Designing a minibinder against Heat shock protein 15

Target, Heat shock protein 15: MDNVRLDKWLWAARFFKTRALAKKAIDGGKVEVDGAKAKTSKAVSPGMMVRVPQGWDVLEVEVLEISEKRRGAPEAQALYRETEQSRQRRERESESRRQAREAFQHPLKRPDKRARRDIKRFQREQGDEP

Starting binder: GEEEDDEDYTEEDMIEDLVNLAGEDINSPDARREIGSLMIATLRRLYRKHGRRAVRRARRRVEEEAKDSPERLELFREMLRRAFQ

Predicted starting complex, target first:
């Protein structure tokens, strides 16, 4: 077997849950092969570069092997290798999201307890006890 | 279009999609909803292109795959019901 349809390969590699979803992504211009949108299901061969959406990210992978069969995750992952550039981009974006999440977990605008105690003491010295 | 999907997405491919969907992780409500929606769409397409007998074949295959999981069987049967009312 020298090649396989792009939609079948994407499904076999587990980028999409069904072949119908893979075809829809290709027809929608979401998948690129060697830098160009894949307008039709073309044959895929080892050495081609595929850009495909994966959740929040766009992965760029090199095709290592072709398959018409969808197997388990280890076998599917053996069909491709993510490029170093794609991996580095994902790592930078993941770190940026983690840093933003930590900023939200440490609210910096809460008034401290000392400031509230000073207000109460001032009110007592004025004699405004309800 | 979508109505013109022909011999590159066959009855066996659609049945295989349904079998694989029945094996997917449904541990979250979002995953369950996504898998269910895909089941409905695939069942409707299978019926439209290949008729009632193809849907019966698909049902037998999927129920055999999911027979040890009442949750997966329930999901598939509900989606089958919703697909054809």
């Amino acid at each position: 077997m020298d090649n396989v349809r792009l939609d079948k390969w994407l499904w076999a590699a587990r980028f999409f849950k069904t072949r119908a979803l893979a075809k829809k992504a290709i027809d929608g211009g979401k998948v690129e092969v060697d830098g160009a949108k894949a307008k039709t299901s073309k044959a895929v061969s080892p050495g081609m570069m595929v850009r495909v959406p994966q959740g929040w990210d766009v992965l760029e992978v090199e095709v290592l092997e072709i398959s018409e069969k969808r197997r388990g995750a280890p076998e599917a992952q053996a069909l491709y290798r993510e490029t170093e550039q794609s991996r580095q981009r994902r790592e930078r974006e993941s770190e940026s999201r983690r840093q933003a999440r930590e900023a939200f977990q440490h609210p910096l605008k809460r008034p401290d307890k000392r400031a509230r105690r000073d207000i109460k003491r001032f009110q007592r010295e004025q004699g405004d006890e309800p | 279009g979508e109505e013109e999907d022909d011999e590159d997405y066959t009855e066996e491919d659609m049945i295989e999609d349904l079998v694989n969907l029945a094996g997917e992780d449904i541990n979250s409500p979002d995953a369950r909803r996504e898998i269910g929606s895909l089941m409905i769409a695939t069942l409707r397409r299978l019926y439209r292109k290949h008729g009632r007998r193809a849907v019966r074949r698909a049902r037998r295959r999927v129920e055999e795959e999911a027979k040890d999981s009442p949750e997966r069987l329930e999901l598939f049967r509900e989606m089958l019901r919703r697909a054809f009312q």

All structures and binding outcomes here are computed predictions, not laboratory measurements.

Problem: The starting design is the first incumbent, the design to beat. What does D68G, in a binder loop, do to predicted binding?

Solution: Predicted binding is essentially unchanged, and the incumbent stays. Neither aspartate nor glycine keeps a contact with the target here, which probably explains why losing the charge matters so little.

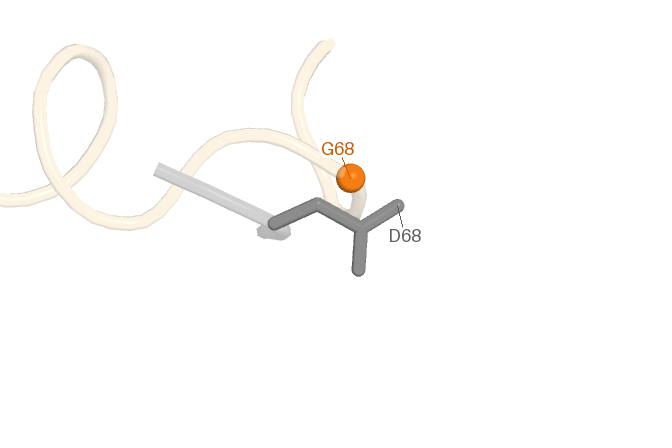
D68G, with no target residue near enough to draw; close-ups show the old side chain in gray, the new one in orange and target residues in blue. Here and below, any dashes link polar atoms that lie close in one sampled model; the description keeps to bonds found in a majority of the models.

Problem: How does the binder fare with E34M in helix 2?

Solution: Predicted affinity falls, so E34 is retained. The glutamate rests against target K17, whereas the methionine variant cannot be placed reliably on the target. An acid may suit the neighborhood of this lysine better than a neutral, oily chain does.

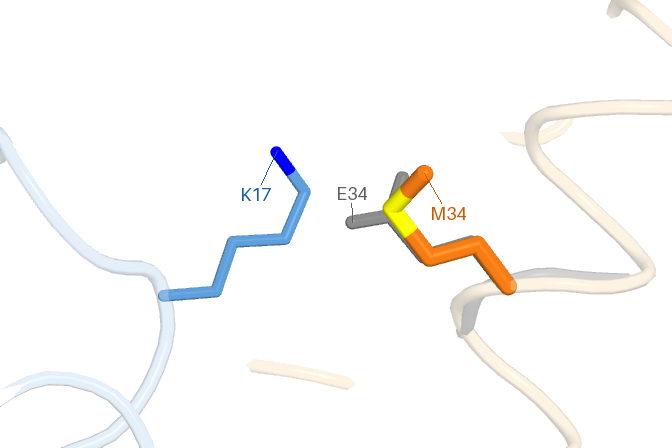
E34M, overlaid on the earlier pose, beside target K17.

Problem: D8R reverses a charge in the binder's N-terminal loop. What follows?

Solution: The variant performs about the same in silico and is not adopted. Binder D8 lies against target R5, forms a salt bridge with it and has a backbone hydrogen bond to target R19. Arginine trades these for a hydrogen bond to target T40, which may offset the loss.

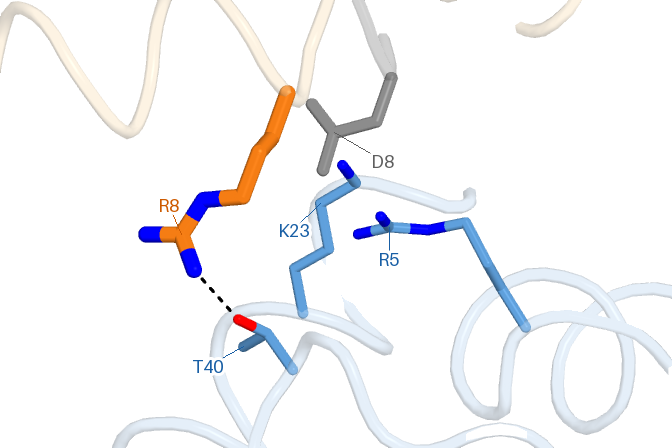
D8R with target R5, K23 and T40.

Problem: What happens when N20S in helix 1 is combined with S37R in helix 2?

Solution: Predicted binding is greatly improved, and both mutations enter the incumbent. Binder N20 leans on target R70, while the smaller serine hydrogen-bonds to target W11 and R70 and nestles against the tryptophan. Binder Y9 also moves its packing from target R19 to K23. Position 37 has no lasting contact before or after, so the serine looks the likelier cause, but neither mutation is tested alone.

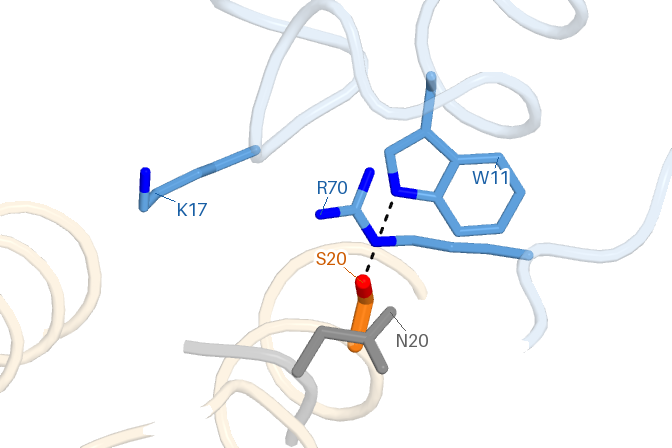
N20S with target W11, K17 and R70.

Problem: What does the loop mutation D68G do on this new background?

Solution: Predicted affinity holds roughly level, and D68 stays. The position still does not engage the target with either residue.

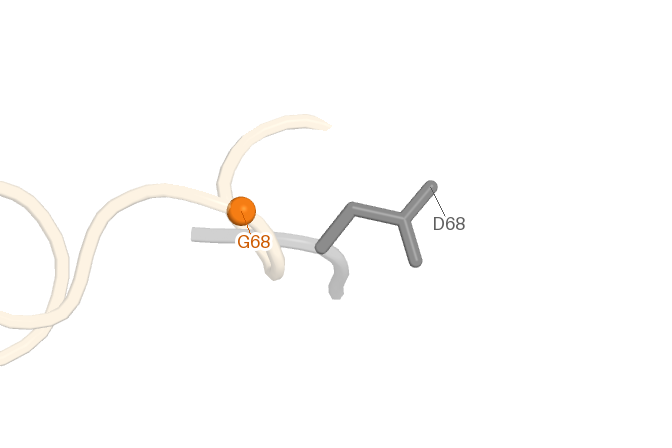
D68G, with no target residue within drawing range.

Problem: A variant pairs E7P in the N-terminal loop with E16R in helix 1. How does it compare?

Solution: It underperforms in silico and is dropped. Binder E16 forms a salt bridge with target R19 in the incumbent, but arginine instead brings a positive charge near target K8. The binder shifts, with its D6 picking up contacts to target R5 and K23. Repulsion is a plausible cause, although the proline, which holds no contact itself, could also constrain the loop.

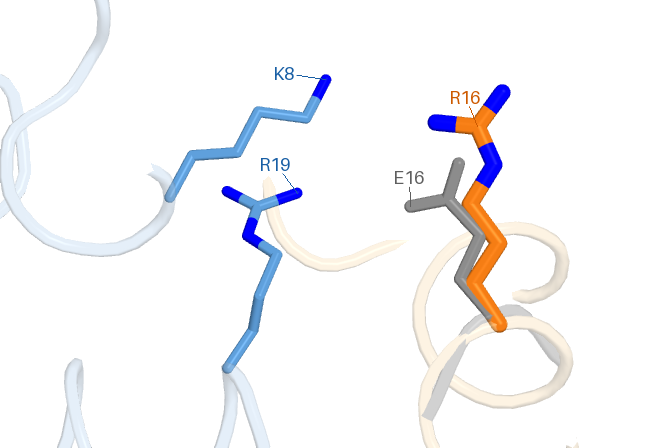
E16R with target K8 and R19.

Problem: D13E lengthens an acidic side chain in helix 1 by one carbon. What is the effect?

Solution: Predicted affinity rises, and this variant becomes the incumbent. Aspartate forms a salt bridge only with target R19, while glutamate lies along R19 and pairs with both R19 and K23. Binder D8 gains a backbone hydrogen bond to K23 too. The extra reach apparently outweighs some crowding of acids, with binder E13 and D8 now near target D7, and binder D5 near target D27.

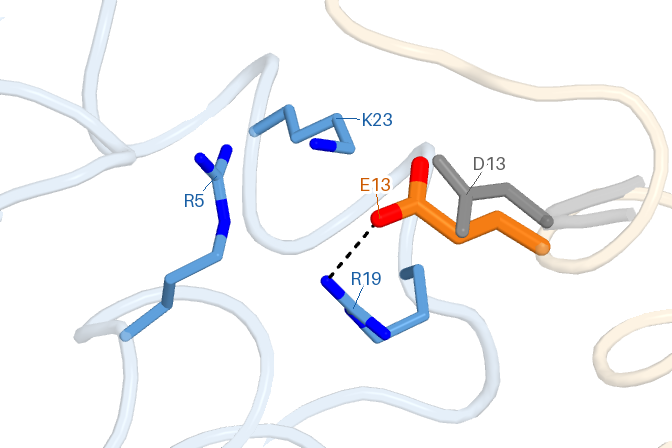
D13E with target R5, R19 and K23.

Problem: What comes of making the binder loop mutations N27D and D68G together?

Solution: Predicted binding is sharply reduced, and neither is kept. Neither position holds on to the target before or after, yet the binder settles differently. Its D8 loses the backbone hydrogen bond to target K23, and its E24 gains a salt bridge with target K17. Since D68G is neutral on earlier backgrounds, suspicion falls on N27D.

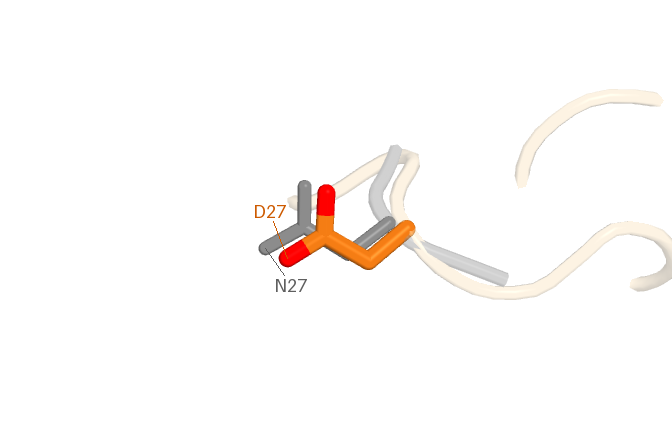
N27D, with the old binder overlaid on the new pose and no target residue close enough to show.

Problem: How does the binder respond to N27D alone?

Solution: The variant is far inferior by the score, so N27 stays. This mutation is enough to do the damage, although neither residue has a stable target contact. Binder D17 loses its hydrogen bond to the backbone of target A20, but the contacts do not explain so large an effect.

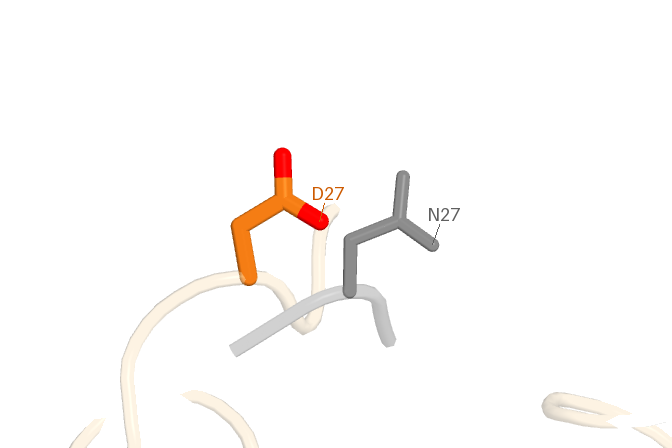
N27D, with no target residue near enough to appear.

Problem: What does L38Q in helix 2 do?

Solution: It is predicted to diminish binding severely and is discarded. Binder L38 sits against target K17 and L21, and with glutamine no dependable bound arrangement emerges. A polar amide is probably a poor partner for a patch formed by a leucine and the hydrocarbon stem of a lysine.

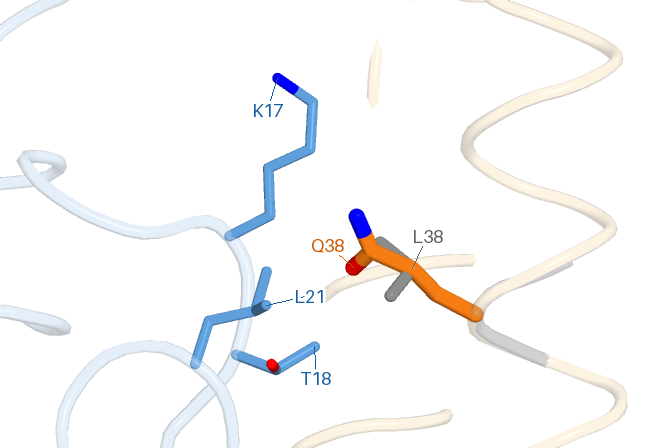
L38Q, overlaid on the earlier pose, with target K17, T18 and L21.

Problem: S28T adds a methyl group in the loop between helices 1 and 2. How does predicted affinity respond?

Solution: It falls, and the incumbent stands. Neither serine nor threonine touches the target consistently, but binder E34 loses its packing against target K17. The branched residue may alter the loop and thereby nudge helix 2.

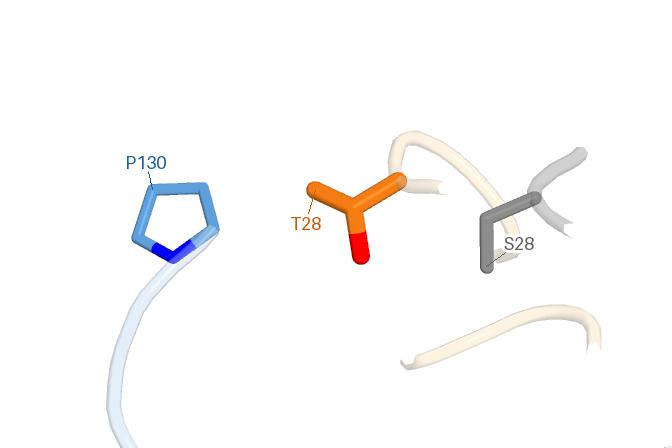
S28T with target P130.

Problem: L38I exchanges the helix 2 leucine for its isomer. What is the result?

Solution: Predicted binding is much reduced, and leucine remains. Where leucine fits against target K17 and L21, isoleucine only grazes K17, T18 and L21. Binder D8 also loses salt bridges with target R5 and K23. Together with L38Q, this suggests that the site needs leucine's shape as well as its hydrophobicity.

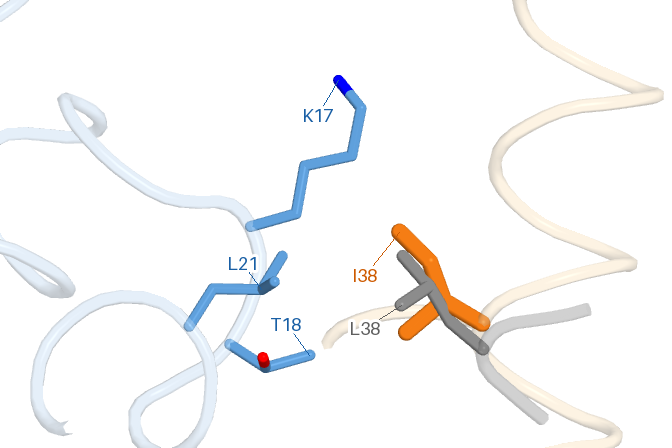
L38I with target K17, T18 and L21.

Problem: How does a variant with Y9K in the N-terminal loop and E13D in helix 1 perform?

Solution: It underperforms badly in silico and is set aside. In the incumbent, binder Y9 covers target A20 and K23, and E13 bridges target R19 and K23. The variant's placement is too uncertain to assign contacts. E13D undoes an earlier gain, and Y9K would put a positive charge beside K23, so both may contribute.

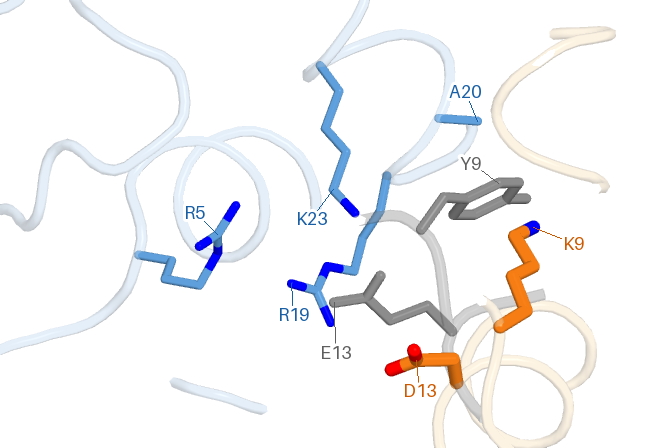
E13D and Y9K with target R5, R19, A20 and K23.

Problem: What is the effect of E3Y, near the binder's N-terminus?

Solution: It is predicted to boost binding and joins the incumbent. The glutamate has no settled partner, whereas tyrosine lies against target K23, K24, D27 and T40. Binder G1 gains a backbone hydrogen bond to K24, and binder D5 no longer crowds target D27. The broad ring seems to anchor the tail, more than making up for binder L38 losing touch with target K17.

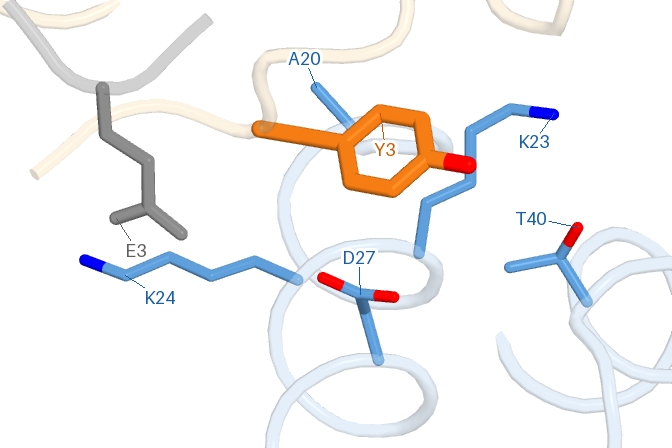
E3Y, with the old binder overlaid on the new pose, among target A20, K23, K24, D27 and T40.

Problem: D8E in the N-terminal loop and D17E in helix 1 each lengthen an acid. What happens?

Solution: Predicted affinity falls steeply, and both aspartates stay. Binder D8 has salt bridges with target R5 and K23 and hydrogen bonds to K23 and T40, none of which E8 keeps. Binder D17 hydrogen-bonds to the backbone of target R19 and A20, while E17 loses the A20 bond and reaches target W11. The binder moves, loosening its G1 and Y3, and new salt bridges from its E7 and E13 to target R5 and K8, respectively, do not compensate. Short acids may fit better here, though the two effects cannot be separated.

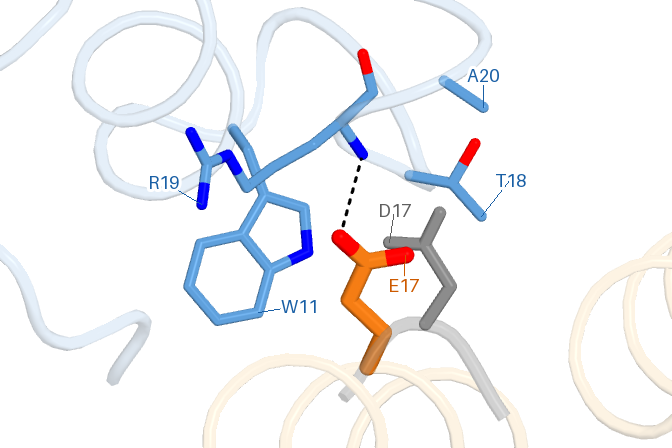
D17E with target W11, T18, R19 and A20.

Problem: What does Y3D do in the N-terminal loop?

Solution: Predicted binding is strongly reduced, so Y3 is kept. Aspartate retains none of the ring's contacts with target K23, K24, D27 and T40, and binder G1 loses its bond to K24. Binder S20 regains a hydrogen bond to target R70, evidently too little to compensate. Neither acid tried at position 3 engages the target, suggesting that this site rewards packing surface over negative charge.

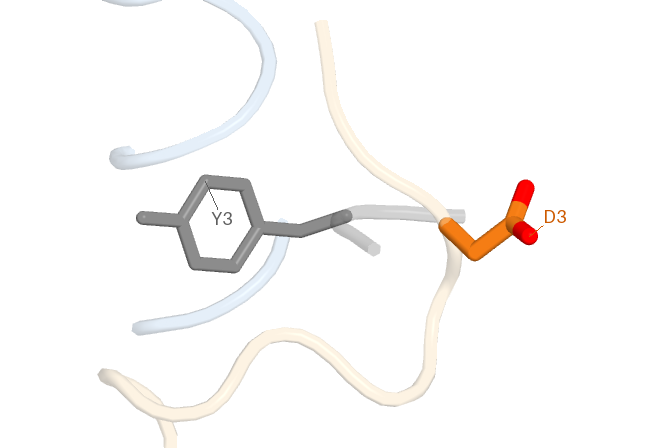
Y3D, with the old binder overlaid on the new pose and no target residue in drawing range.

Problem: How does G1W at the N-terminus fare alongside D17Q in helix 1?

Solution: The pair is far inferior by the score and is rejected. With no trustworthy complex predicted, only the old contacts offer clues. Binder G1 has a backbone hydrogen bond to target K24, and binder D17 tucks against target T18 and R19 while bonding to the R19 and A20 backbone. A longer, neutral glutamine may serve those backbone groups poorly, but the bulky tryptophan could also be responsible.

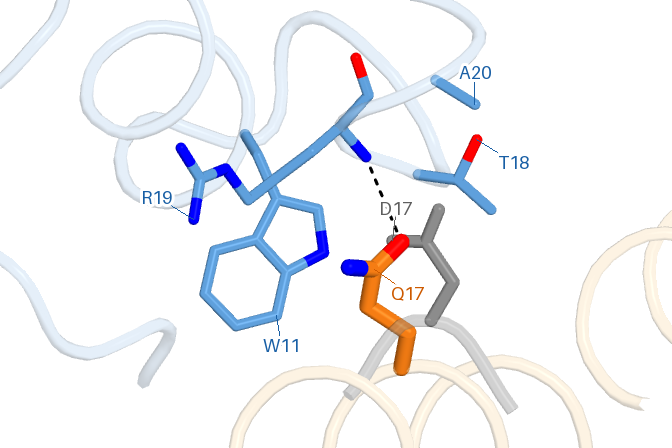
D17Q with target W11, T18, R19 and A20.

Problem: What results from Y3I in the N-terminal loop together with S20F in helix 1?

Solution: The mutations are predicted to diminish binding greatly, and the incumbent is retained. The variant finds no convincing position on the target. Isoleucine removes the ring that spans target K23, K24, D27 and T40, while phenylalanine replaces the small serine that hydrogen-bonds to target W11. Lost packing, crowding at W11 or both could be at work.

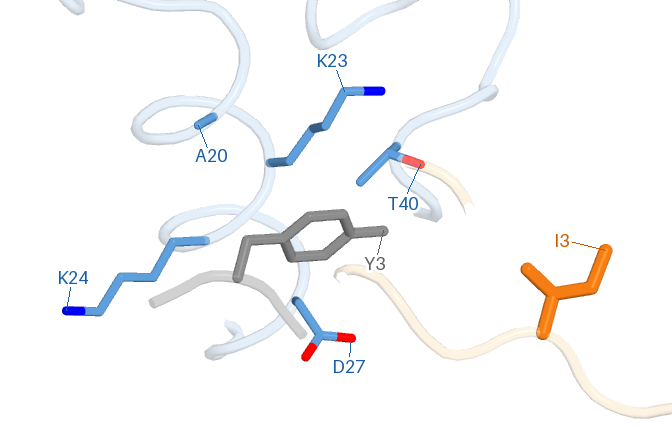
Y3I, overlaid on the earlier pose, with target A20, K23, K24, D27 and T40.

The best design overall carries E3Y, D13E, N20S and S37R. Its interface is modelled with confidence, and its predicted binding is greatly improved over the start.

Final binder: GEYEDDEDYTEEEMIEDLVSLAGEDINSPDARREIGRLMIATLRRLYRKHGRRAVRRARRRVEEEAKDSPERLELFREMLRRAFQ

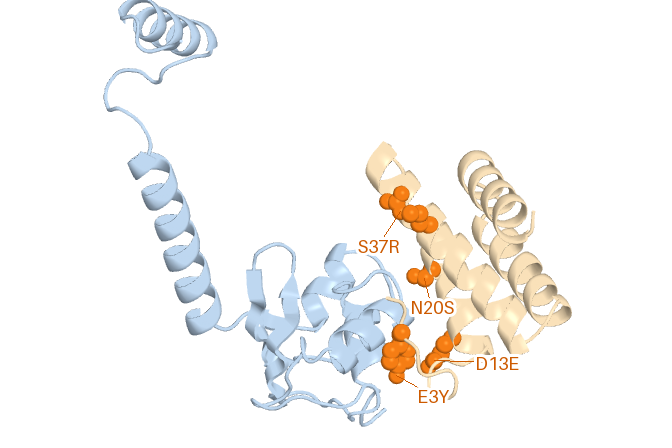
The final complex, with the target in pale blue, the binder in pale orange and side chains that differ from the start as orange spheres.

The predictions favor a binder that meets this positively charged surface with acids of suitable length. Binder E13 reaches target R19 and K23, E16 pairs with target R19, and E24 pairs with target R14 and R70. The short binder D17 bonds to the backbone of target R19 and A20, and binder E34 rests on target K17. Binder D8 links target R5 and K23, although arginine is tolerated there in the starting design.

Around these charges, the predictions favor close packing. Binder Y3 lies across target K23, K24, D27 and T40, and binder Y9 covers target A20 and K23. Leucine at binder position 38 meets target L21, while binder L21 and I35 touch target T18 and K17, respectively. A small hydrogen-bonding residue at binder position 20 appears to suit target W11, though its gain comes jointly with S37R.

The predictions argue against an acid at binder position 3, methionine at 34, and glutamine or isoleucine at 38. They also disfavor N27D and S28T, even though these loop positions have no stable target contact. On the weaker evidence of paired mutations, they discourage positive charge at 9 or 16, glutamate at 8, longer side chains at 17, and bulk at 20.